Editing a nanobody against a GBF1-like protein

The target is a GBF1-like tetratricopeptide repeats domain-containing protein from Ranunculales.

Target sequence: MVVFTLLDDLLEISQSHSTKDYHNIEGTLVLAMMLLSKVFLQILHDLSQLATFCKLWLGVLTRMEKYMKAKIKGKRSEKLQHLVPELLKSTLFVMKARGVLIPRSALGGDSLWELMWLHVNNINPSLQCEVFPNLDYVNV

Starting nanobody, numbered sequentially along the chain: QVQLVESGGGLVQAEGSLRLSCLVSGDVPSNYILGWYRQAPGKQREFVARIFSGGDTSYADSVRGRFTISKDNSKKTLYLQMGSLQPEDTAVYYCRLLTRTEYWGQGTQVTVSS

In silico complex, binder last:
Amino acid sequence: MVVFTLLDDLLEISQSHSTKDYHNIEGTLVLAMMLLSKVFLQILHDLSQLATFCKLWLGVLTRMEKYMKAKIKGKRSEKLQHLVPELLKSTLFVMKARGVLIPRSALGGDSLWELMWLHVNNINPSLQCEVFPNLDYVNV
Amino acid sequence: QVQLVESGGGLVQAEGSLRLSCLVSGDVPSNYILGWYRQAPGKQREFVARIFSGGDTSYADSVRGRFTISKDNSKKTLYLQMGSLQPEDTAVYYCRLLTRTEYWGQGTQVTVSS
């Protein structure tokens, strides 16, 4: 996706030695994350028909985590730290409502499914049950 | 640097039990997945069980109800309690850790005689 290349370039610029103001850089990254989710959801039906959909979704999760953890001029962004977990939650809610969630490894092997879990748990651990309903929970 | 060392394998009669251990050494992040895989002669390595850093588990259908995966965080040790063992459970069992990097142990042989 050309969008992933743009997101990666924006993140690299934001973390390098830049003359731009912190708030302008932060606002650009916030807008990029909001647009990523909006565009992804607008074309979700068409994307979900692709054989590469699991890898595309993993690509979205990867960029969400990177943006949430990004440092701008050495400082973590409070706006991204609050936005990205809620954005993931709303994106997953729409995907589930449209029957597009990937509940098991059959679609891309165990490693793709596990990587999705690791990203989701890093971004918003409260969403584990919604994304991975087939997990066995152990009470101690 | 992370290292995984399995132990507890051996020869056991059908319907018997074994407990495998995997000692995890090194600096491990708080978000990870630990698991057991096995490889019988002439077959591909297959998933057996996994445990997530938060304690949730997942099992292959062939072992569900017979095997229990667990961990002891204070001992940095992963366990696989294997019950009701059958000859088809004969394999080399591998411990696996997934973080940003995938780590494997050397494996421990489990042989189930009929």
């Amino acid at each position: 996706m050309v969008v992933f290349t743009l997101l990666d370039d924006l993140l690299e610029i934001s973390q390098s030695h830049s003359t731009k103001d912190y708030h302008n850089i932060e606002g650009t990254l916030v807008l990029a994350m909001m647009l990523l989710s909006k565009v992804f959801l607008q074309i979700l039906h068409d994307l979900s028909q692709l054989a590469t959909f699991c890898k595309l979704w993993l690509g979205v999760l990867t960029r969400m985590e990177k943006y949430m953890k990004a440092k701008i001029k050495g400082k973590r962004s409070e706006k991204l730290q609050h936005l990205v977990p809620e954005l993931l939650k709303s994106t997953l809610f729409v995907m589930k409502a449209r029957g597009v969630l990937i509940p098991r490894s059959a679609l891309g092997g165990d490693s793709l499914w596990e990587l999705m879990w690791l990203h989701v748990n890093n971004i918003n651990p409260s969403l584990q049950c919604e994304v991975f309903p087939n997990l066995d929970y152990v009470n101690v | 640097q992370v290292q995984l060392v399995e132990s507890g394998g051996g020869l056991v009669q059908a319907e018997g039990s074994l407990r495998l251990s995997c000692l995890v050494s090194g600096d491990v992040p708080s978000n990870y997945i630990l698991g057991w895989y096995r490889q019988a002669p002439g077959k591909q390595r297959e998933f057996v069980a996994r445990i997530f850093s938060g304690g949730d588990t997942s099992y292959a259908d062939s072992v569900r109800g017979r095997f229990t995966i667990s961990k002891d965080n204070s001992k940095k040790t992963l366990y696989l309690q294997m019950g009701s063992l059958q000859p088809e459970d004969t394999a080399v069992y591998y411990c696996r850790l997934l973080t940003r990097t995938e780590y494997w142990g050397q494996g421990t042989q489990v042989t189930v005689s009929s």

All structures and outcomes here are computed predictions, not measurements, and real binding may differ.

The first variant is R100Y. In the binder's CDR3 loop, Arg100 lies near another positive residue, target Lys69. Think of R100Y as an upgrade to predicted binding; it becomes the reference, the design that further edits build on. Tyr100 hydrogen-bonds to target Glu65, His119 and Asn122 and rests against Glu65, Leu118 and His119. A ring with a polar tip probably suits this mixed surface, and it also removes the charge repulsion.

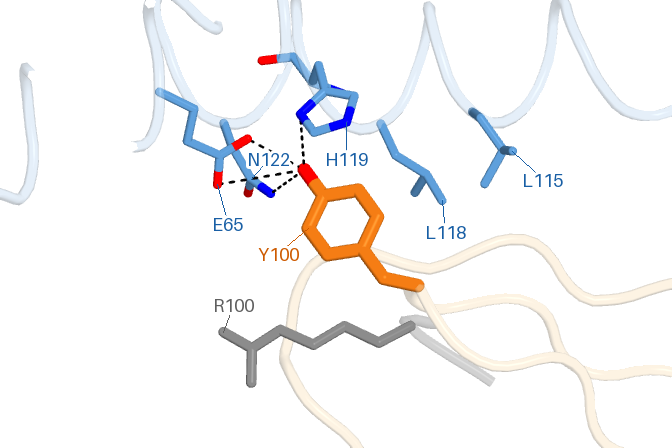
R100Y, with the old side chain gray, the new one orange, and target Glu65, Leu118, His119 and Asn122 blue. These views use one predicted model apiece and draw its polar contacts as dashes; the discussion ignores those that don't recur across predictions.

R50Q edits CDR2, where Arg50 forms a salt bridge with target Glu114, leans on Trp113 and hydrogen-bonds to the Gly109 backbone. With R50Q on the binder, predicted affinity falls far below the reference. No reliable pose emerges, but losing a positive partner for Glu114 is a plausible cause.

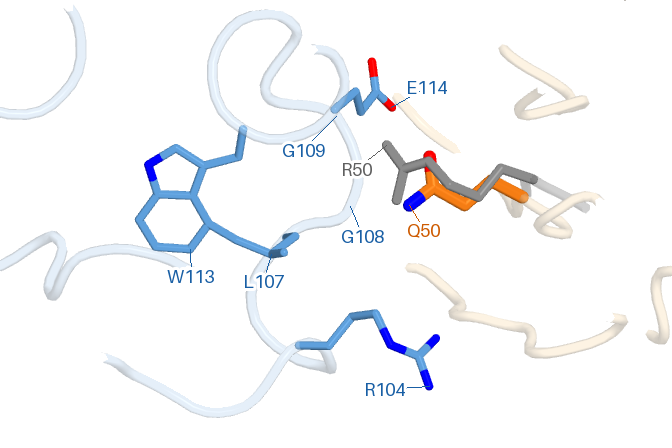
R50Q near target Gly109, Trp113 and Glu114.

R50Q+D56P+S58D+L98R joins that edit to three others. In CDR2, Asp56 sits near the like-charged target Glu130 and Ser58 has no stable contact; in CDR3, Leu98 touches target Glu114, Leu115 and Leu118. Carrying these edits, the binder is predicted to bind better, and all four enter the reference.

The pose shifts. Gln50 hydrogen-bonds to the target's Leu107 backbone, Pro56 lies against target Leu135 and Tyr137, and Asp58 pairs with target Arg104. Arg98 forms a salt bridge with target Glu114 and a hydrogen bond with Ser111. Elsewhere, binder Tyr37, Phe47 and Phe52 gain contacts with target Gly109, Leu107 and Leu135, respectively. Arg98 may supply the charge that Arg50 provided, making glutamine acceptable, though no single edit can take the credit.

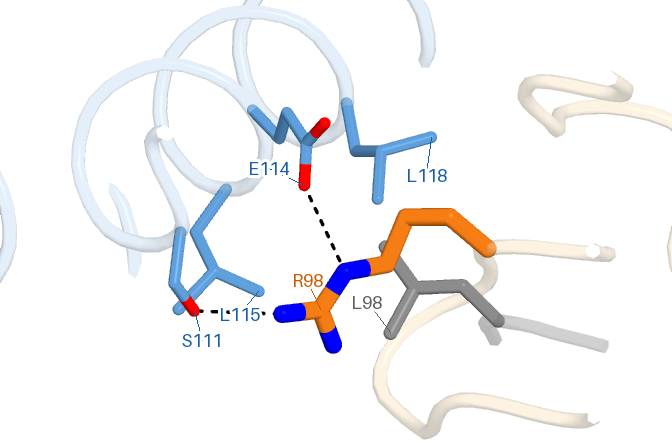
L98R near target Ser111, Glu114, Leu115 and Leu118.

D58R reverses the charge of Asp58, the partner of target Arg104. Note that D58R is expected to weaken the complex. Arg58 pairs with target Asp110 instead, while binder Tyr37, Phe47 and Gln50 lose contacts with the target loop at Leu107 and Gly109. The new salt bridge apparently cannot make up for that looser hold.

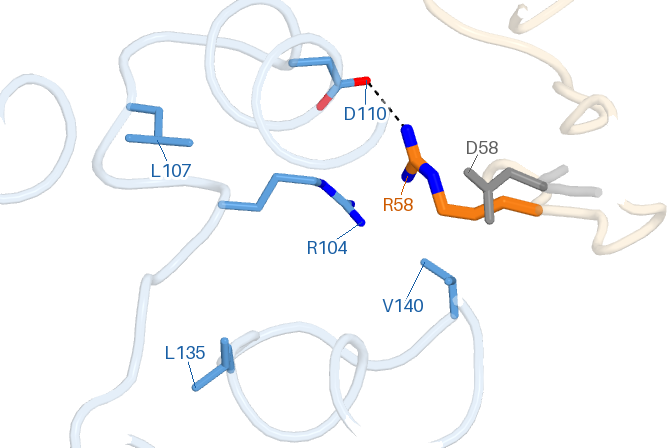
D58R near target Arg104, Leu107 and Asp110.

Next is N31W+F52R+P56R+Y59F. Asn31 in CDR1 hydrogen-bonds to target Asn121 and Asn122, and Phe52 nestles against target Trp113, Trp117 and Leu135. Pro56 meets target Leu135 and Tyr137, while Tyr59 grazes target Leu107. Think of this set as a large downgrade to predicted binding. The binder cannot be placed with confidence. Two arginines probably suit that hydrophobic surface poorly, and tryptophan cannot reproduce asparagine's hydrogen bonding.

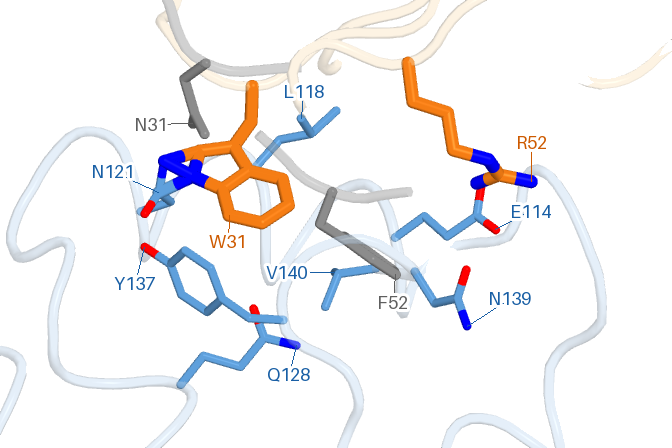
N31W+F52R with target Glu114, Leu118, Asn121 and Tyr137.

In Q50R+S53T+T57I+Y100R, the outgoing Gln50 holds the target's Leu107 backbone, Ser53 brushes target Trp117 and Asn121, Thr57 shares a backbone hydrogen bond with target Asp136, and Tyr100 covers the patch around target His119. With these edits, modelled affinity decreases relative to the reference. Arg50 gains salt bridges with target Asp110 and Glu114 but approaches Arg104. Thr53 contacts target Trp117, Ile57 keeps the backbone bond, and Arg100 pairs with target Glu65. The added salt bridges seem to be worth less than the lost tyrosine contacts and binder Phe47's lost packing.

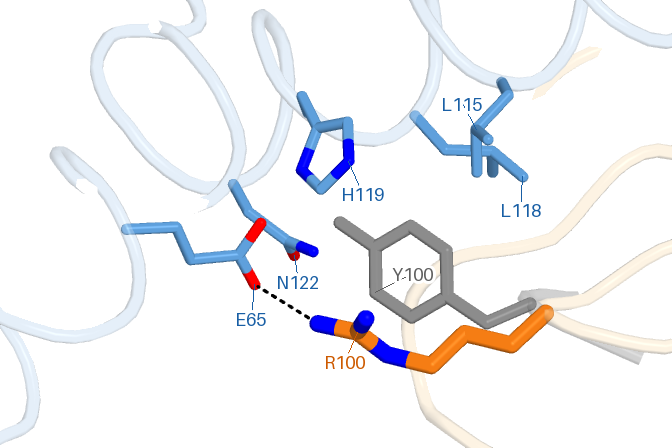
Y100R near target Glu65, Leu118 and His119.

R98Y replaces Arg98, which bonds to target Ser111 and Glu114. Carrying R98Y, the binder is predicted to bind worse than the reference. Tyr98 lies against target Glu114, Leu115 and Leu118 but makes neither polar bond, suggesting that packing alone is not enough here.

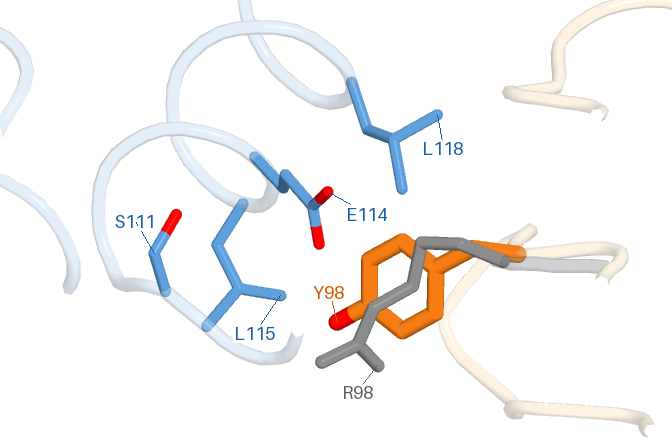
R98Y near target Ser111, Glu114, Leu115 and Leu118.

Y100A removes the ring that engages target Glu65, Leu115, Leu118, His119 and Asn122. The edit is expected to weaken the complex. Ala100 only just reaches Leu115. Since alanine is also uncharged, tyrosine's earlier benefit likely goes beyond relieving repulsion.

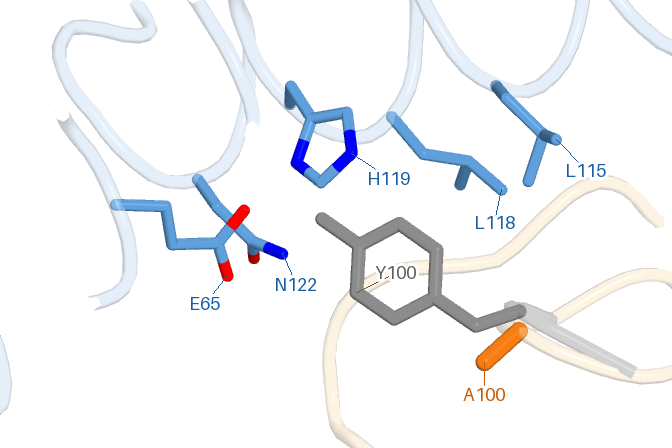
Y100A with target Glu65, Leu115, His119 and Asn122.

Y32P+S53Q+G55R+P56T spans CDR1 and CDR2. Tyr32 and Ser53 skim the target helix around Trp117, Gly55 has no lasting contact, and Pro56 rests on target Leu135 and Tyr137. Think of the combination as a major downgrade to computed binding. Gln53 hydrogen-bonds to target Asn121 and Gln128, and Arg55 meets target Cys129, but Pro32 has no stable partner and Thr56 only grazes target Pro133. Binder Asn31 and Phe52 also lose target Asn122 and Leu135, respectively. These losses may outweigh the gains.

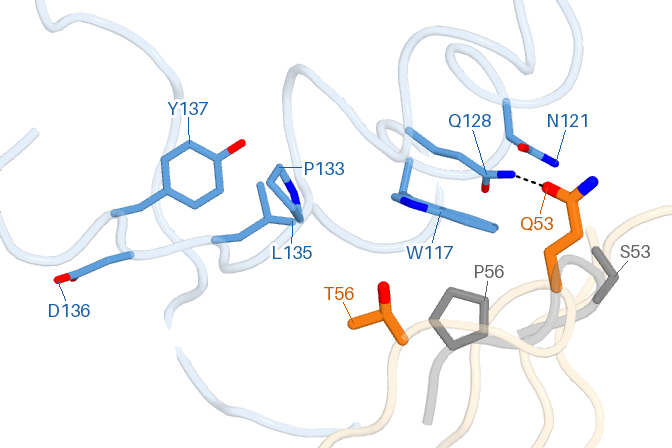
P56T+S53Q with target Asn121, Gln128, Leu135 and Tyr137.

Y32L+F52V+R98L+Y100R changes the lightly engaged Tyr32, along with Phe52 on the target's tryptophans, Arg98 at target Glu114 and Tyr100 at target His119. In this variant, predicted affinity drops sharply, with no dependable pose. Removing two interface rings and a salt bridge together is probably too costly.

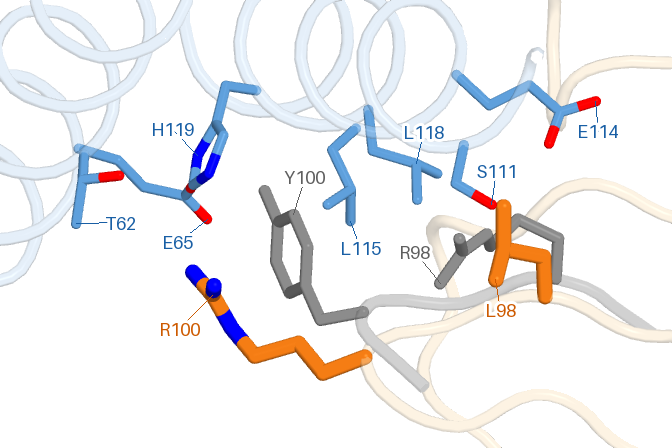
Y100R+R98L with target Glu65, Glu114, Leu118 and His119.

Y32P alone replaces a tyrosine in faint contact with target Trp117 and Leu118. Carrying Y32P, the binder is predicted to bind far worse than the reference. Pro32 makes no stable contact, and although binder Ser53 gains a hydrogen bond to target Asn121, binder Asn31, Phe52 and Pro56 each lose some packing. Proline may distort CDR1, or the tyrosine may support its neighbours. This edit could by itself explain the result of the earlier combination containing it.

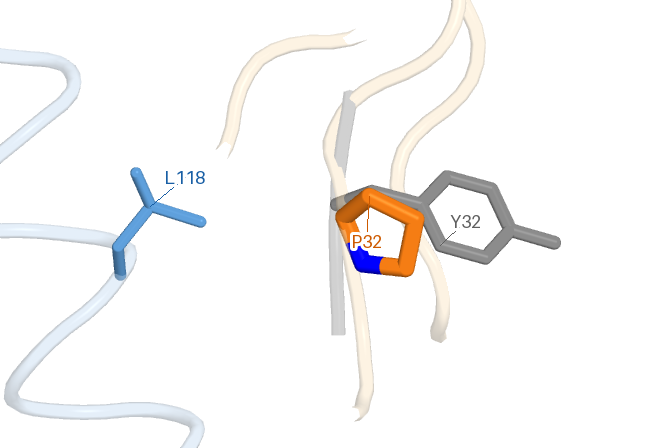
Y32P with target Leu118.

Q50K replaces the glutamine bonded to the target's Leu107 backbone. Note that Q50K is expected to weaken the complex greatly. Lys50 pairs with target Glu114 but sits near Arg104, and binder Tyr37 loses its bond to target Gly109. With binder Arg96 and Arg98 already serving Glu114, another positive charge probably adds little while disturbing the loop contacts.

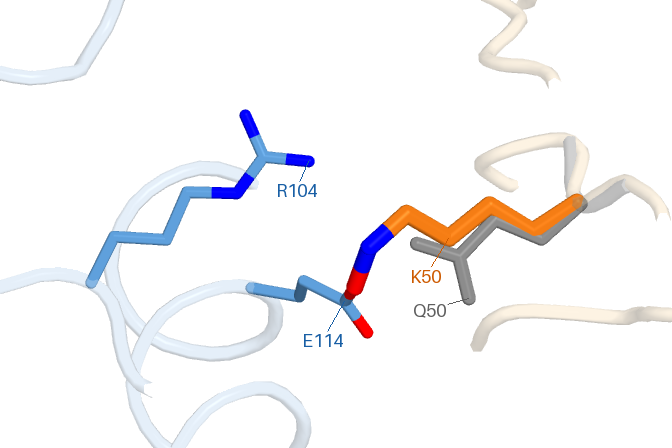
Q50K with target Arg104 and Glu114, the old binder overlaid on the new pose.

Y32R+Q50G+F52L+R98H alters Tyr32 at the edge of the contact, plus the binder's partners for target Leu107, Trp113 and Glu114. Think of it as a steep downgrade to predicted binding. The pose is uncertain, but glycine has no side chain to bond with, leucine lacks a ring, and histidine is mostly neutral, so several losses may add up.

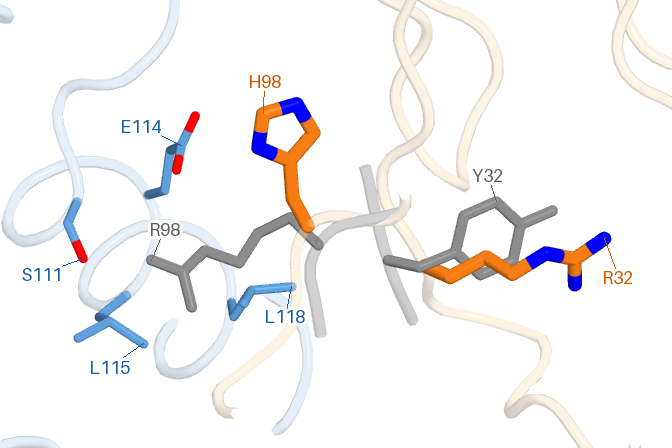
R98H+Y32R overlaid on the reference pose, with target Ser111, Glu114 and Leu118.

In I33T+F52L+R96Y+T99D, the outgoing Ile33 touches target Glu114 and Trp117, Phe52 meets the target's tryptophans, Arg96 pairs with target Glu114, and Thr99 brushes target Leu115 and Leu118. With these edits, computed affinity is far below the reference, and no trustworthy pose appears. Reduced hydrophobic packing and a less positive CDR3 are both possible causes.

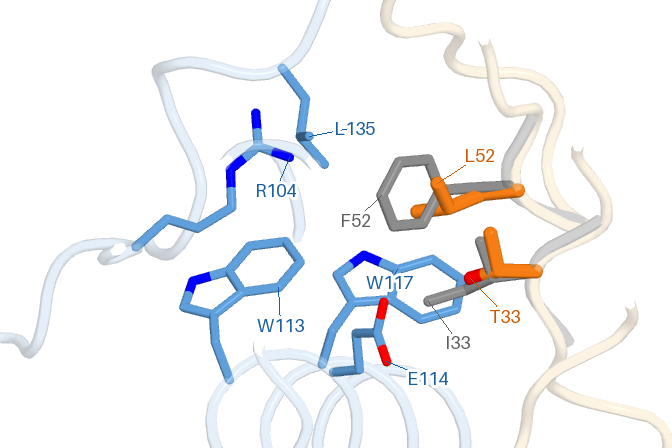
F52L+I33T overlaid on the reference pose, with target Trp113, Glu114 and Trp117.

Y59Q replaces Tyr59, which scarcely reaches target Leu107. Carrying Y59Q, the binder is predicted to bind much like the reference, which stays unchanged. Gln59 makes the same glancing contact, so the ring seems to contribute little.

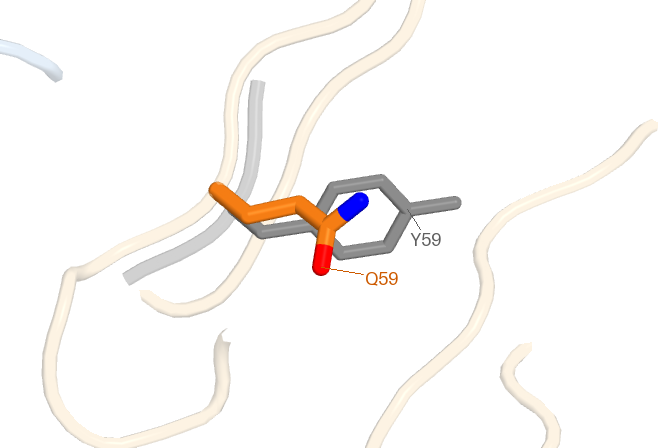
Y59Q, with no target residue close enough to draw.

Y32S+I33K+S53D+R98P changes three binder residues around target Trp117, together with Arg98 at target Ser111 and Glu114. The set is expected to weaken the complex severely. Without a reliable pose the cause is uncertain, but it puts charges beside a hydrophobic ring and trades a salt bridge for a backbone-restricting proline.

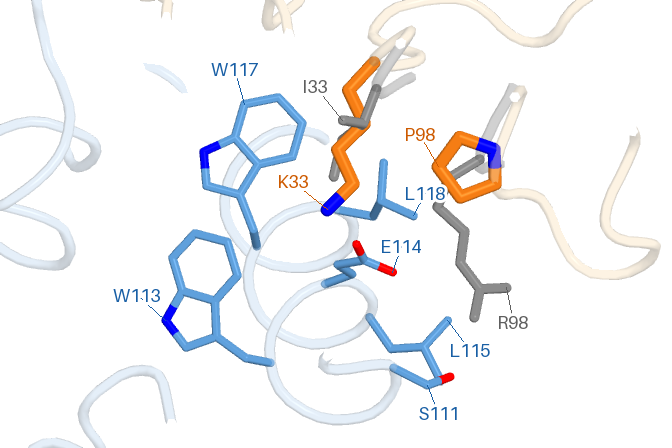
R98P+I33K overlaid on the reference pose, with target Ser111, Glu114 and Trp117.

N31F+F52W+G55I+R98H edits Asn31 at target Asn121 and Asn122, Phe52 at the target's tryptophans, the unengaged Gly55, and Arg98 at target Glu114. Think of this as a large downgrade to modelled binding. No convincing pose is found; the added bulk may crowd the interface just as polar bonds are removed.

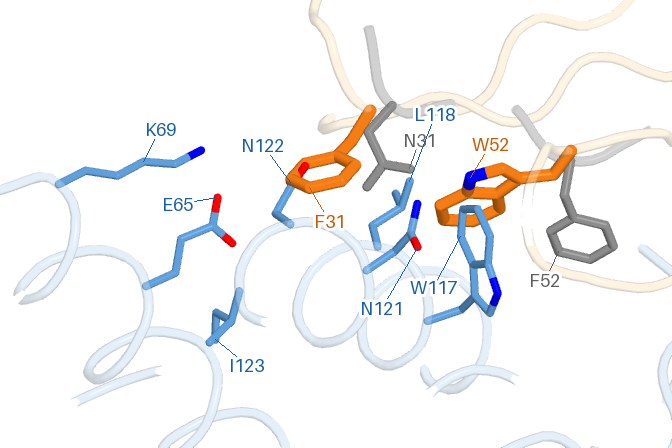
N31F+F52W overlaid on the reference pose, with target Trp117, Asn121 and Asn122.

The best design overall carries R50Q+D56P+S58D+L98R+R100Y. Its interface is modelled with confidence, and it is predicted to bind far better than the starting nanobody.

Final sequence: QVQLVESGGGLVQAEGSLRLSCLVSGDVPSNYILGWYRQAPGKQREFVAQIFSGGPTDYADSVRGRFTISKDNSKKTLYLQMGSLQPEDTAVYYCRLRTYTEYWGQGTQVTVSS

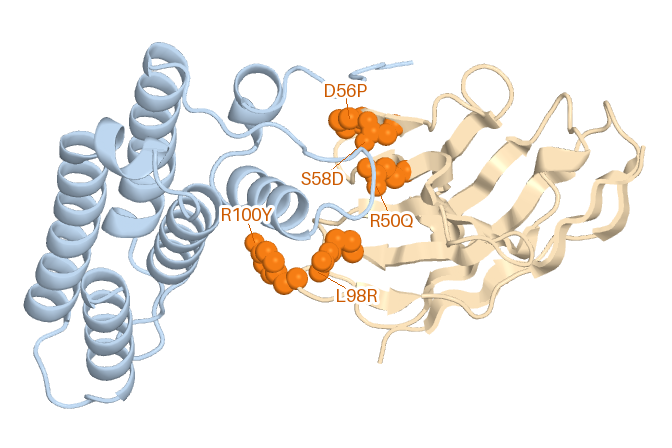
The final complex, with the target pale blue, the binder pale orange and the changed side chains as orange spheres.

Along the target's helices, the predictions favor a tyrosine at binder position 100, which both packs and hydrogen-bonds, and arginines at 96 and 98 facing target Glu114. They also appear to favor keeping the binder's polar Asn31 against target Asn121 and Asn122, and its hydrophobic Ile33, Phe52 and Pro56 across target Trp113, Trp117, Leu135 and Tyr137. Of these binder positions, only 98 and 100 are tested by single edits.

At the target loop from Arg104 to Gly109, the predictions favor an acidic residue at binder position 58 and, once the accompanying edits including Arg98 are present, a neutral glutamine at 50, supported by framework Tyr37 and Phe47. Position 59 tolerates glutamine. In this setting they disfavor positive charge at 50 or 58, proline at 32, and new salt bridges gained at the cost of existing packing and hydrogen bonds.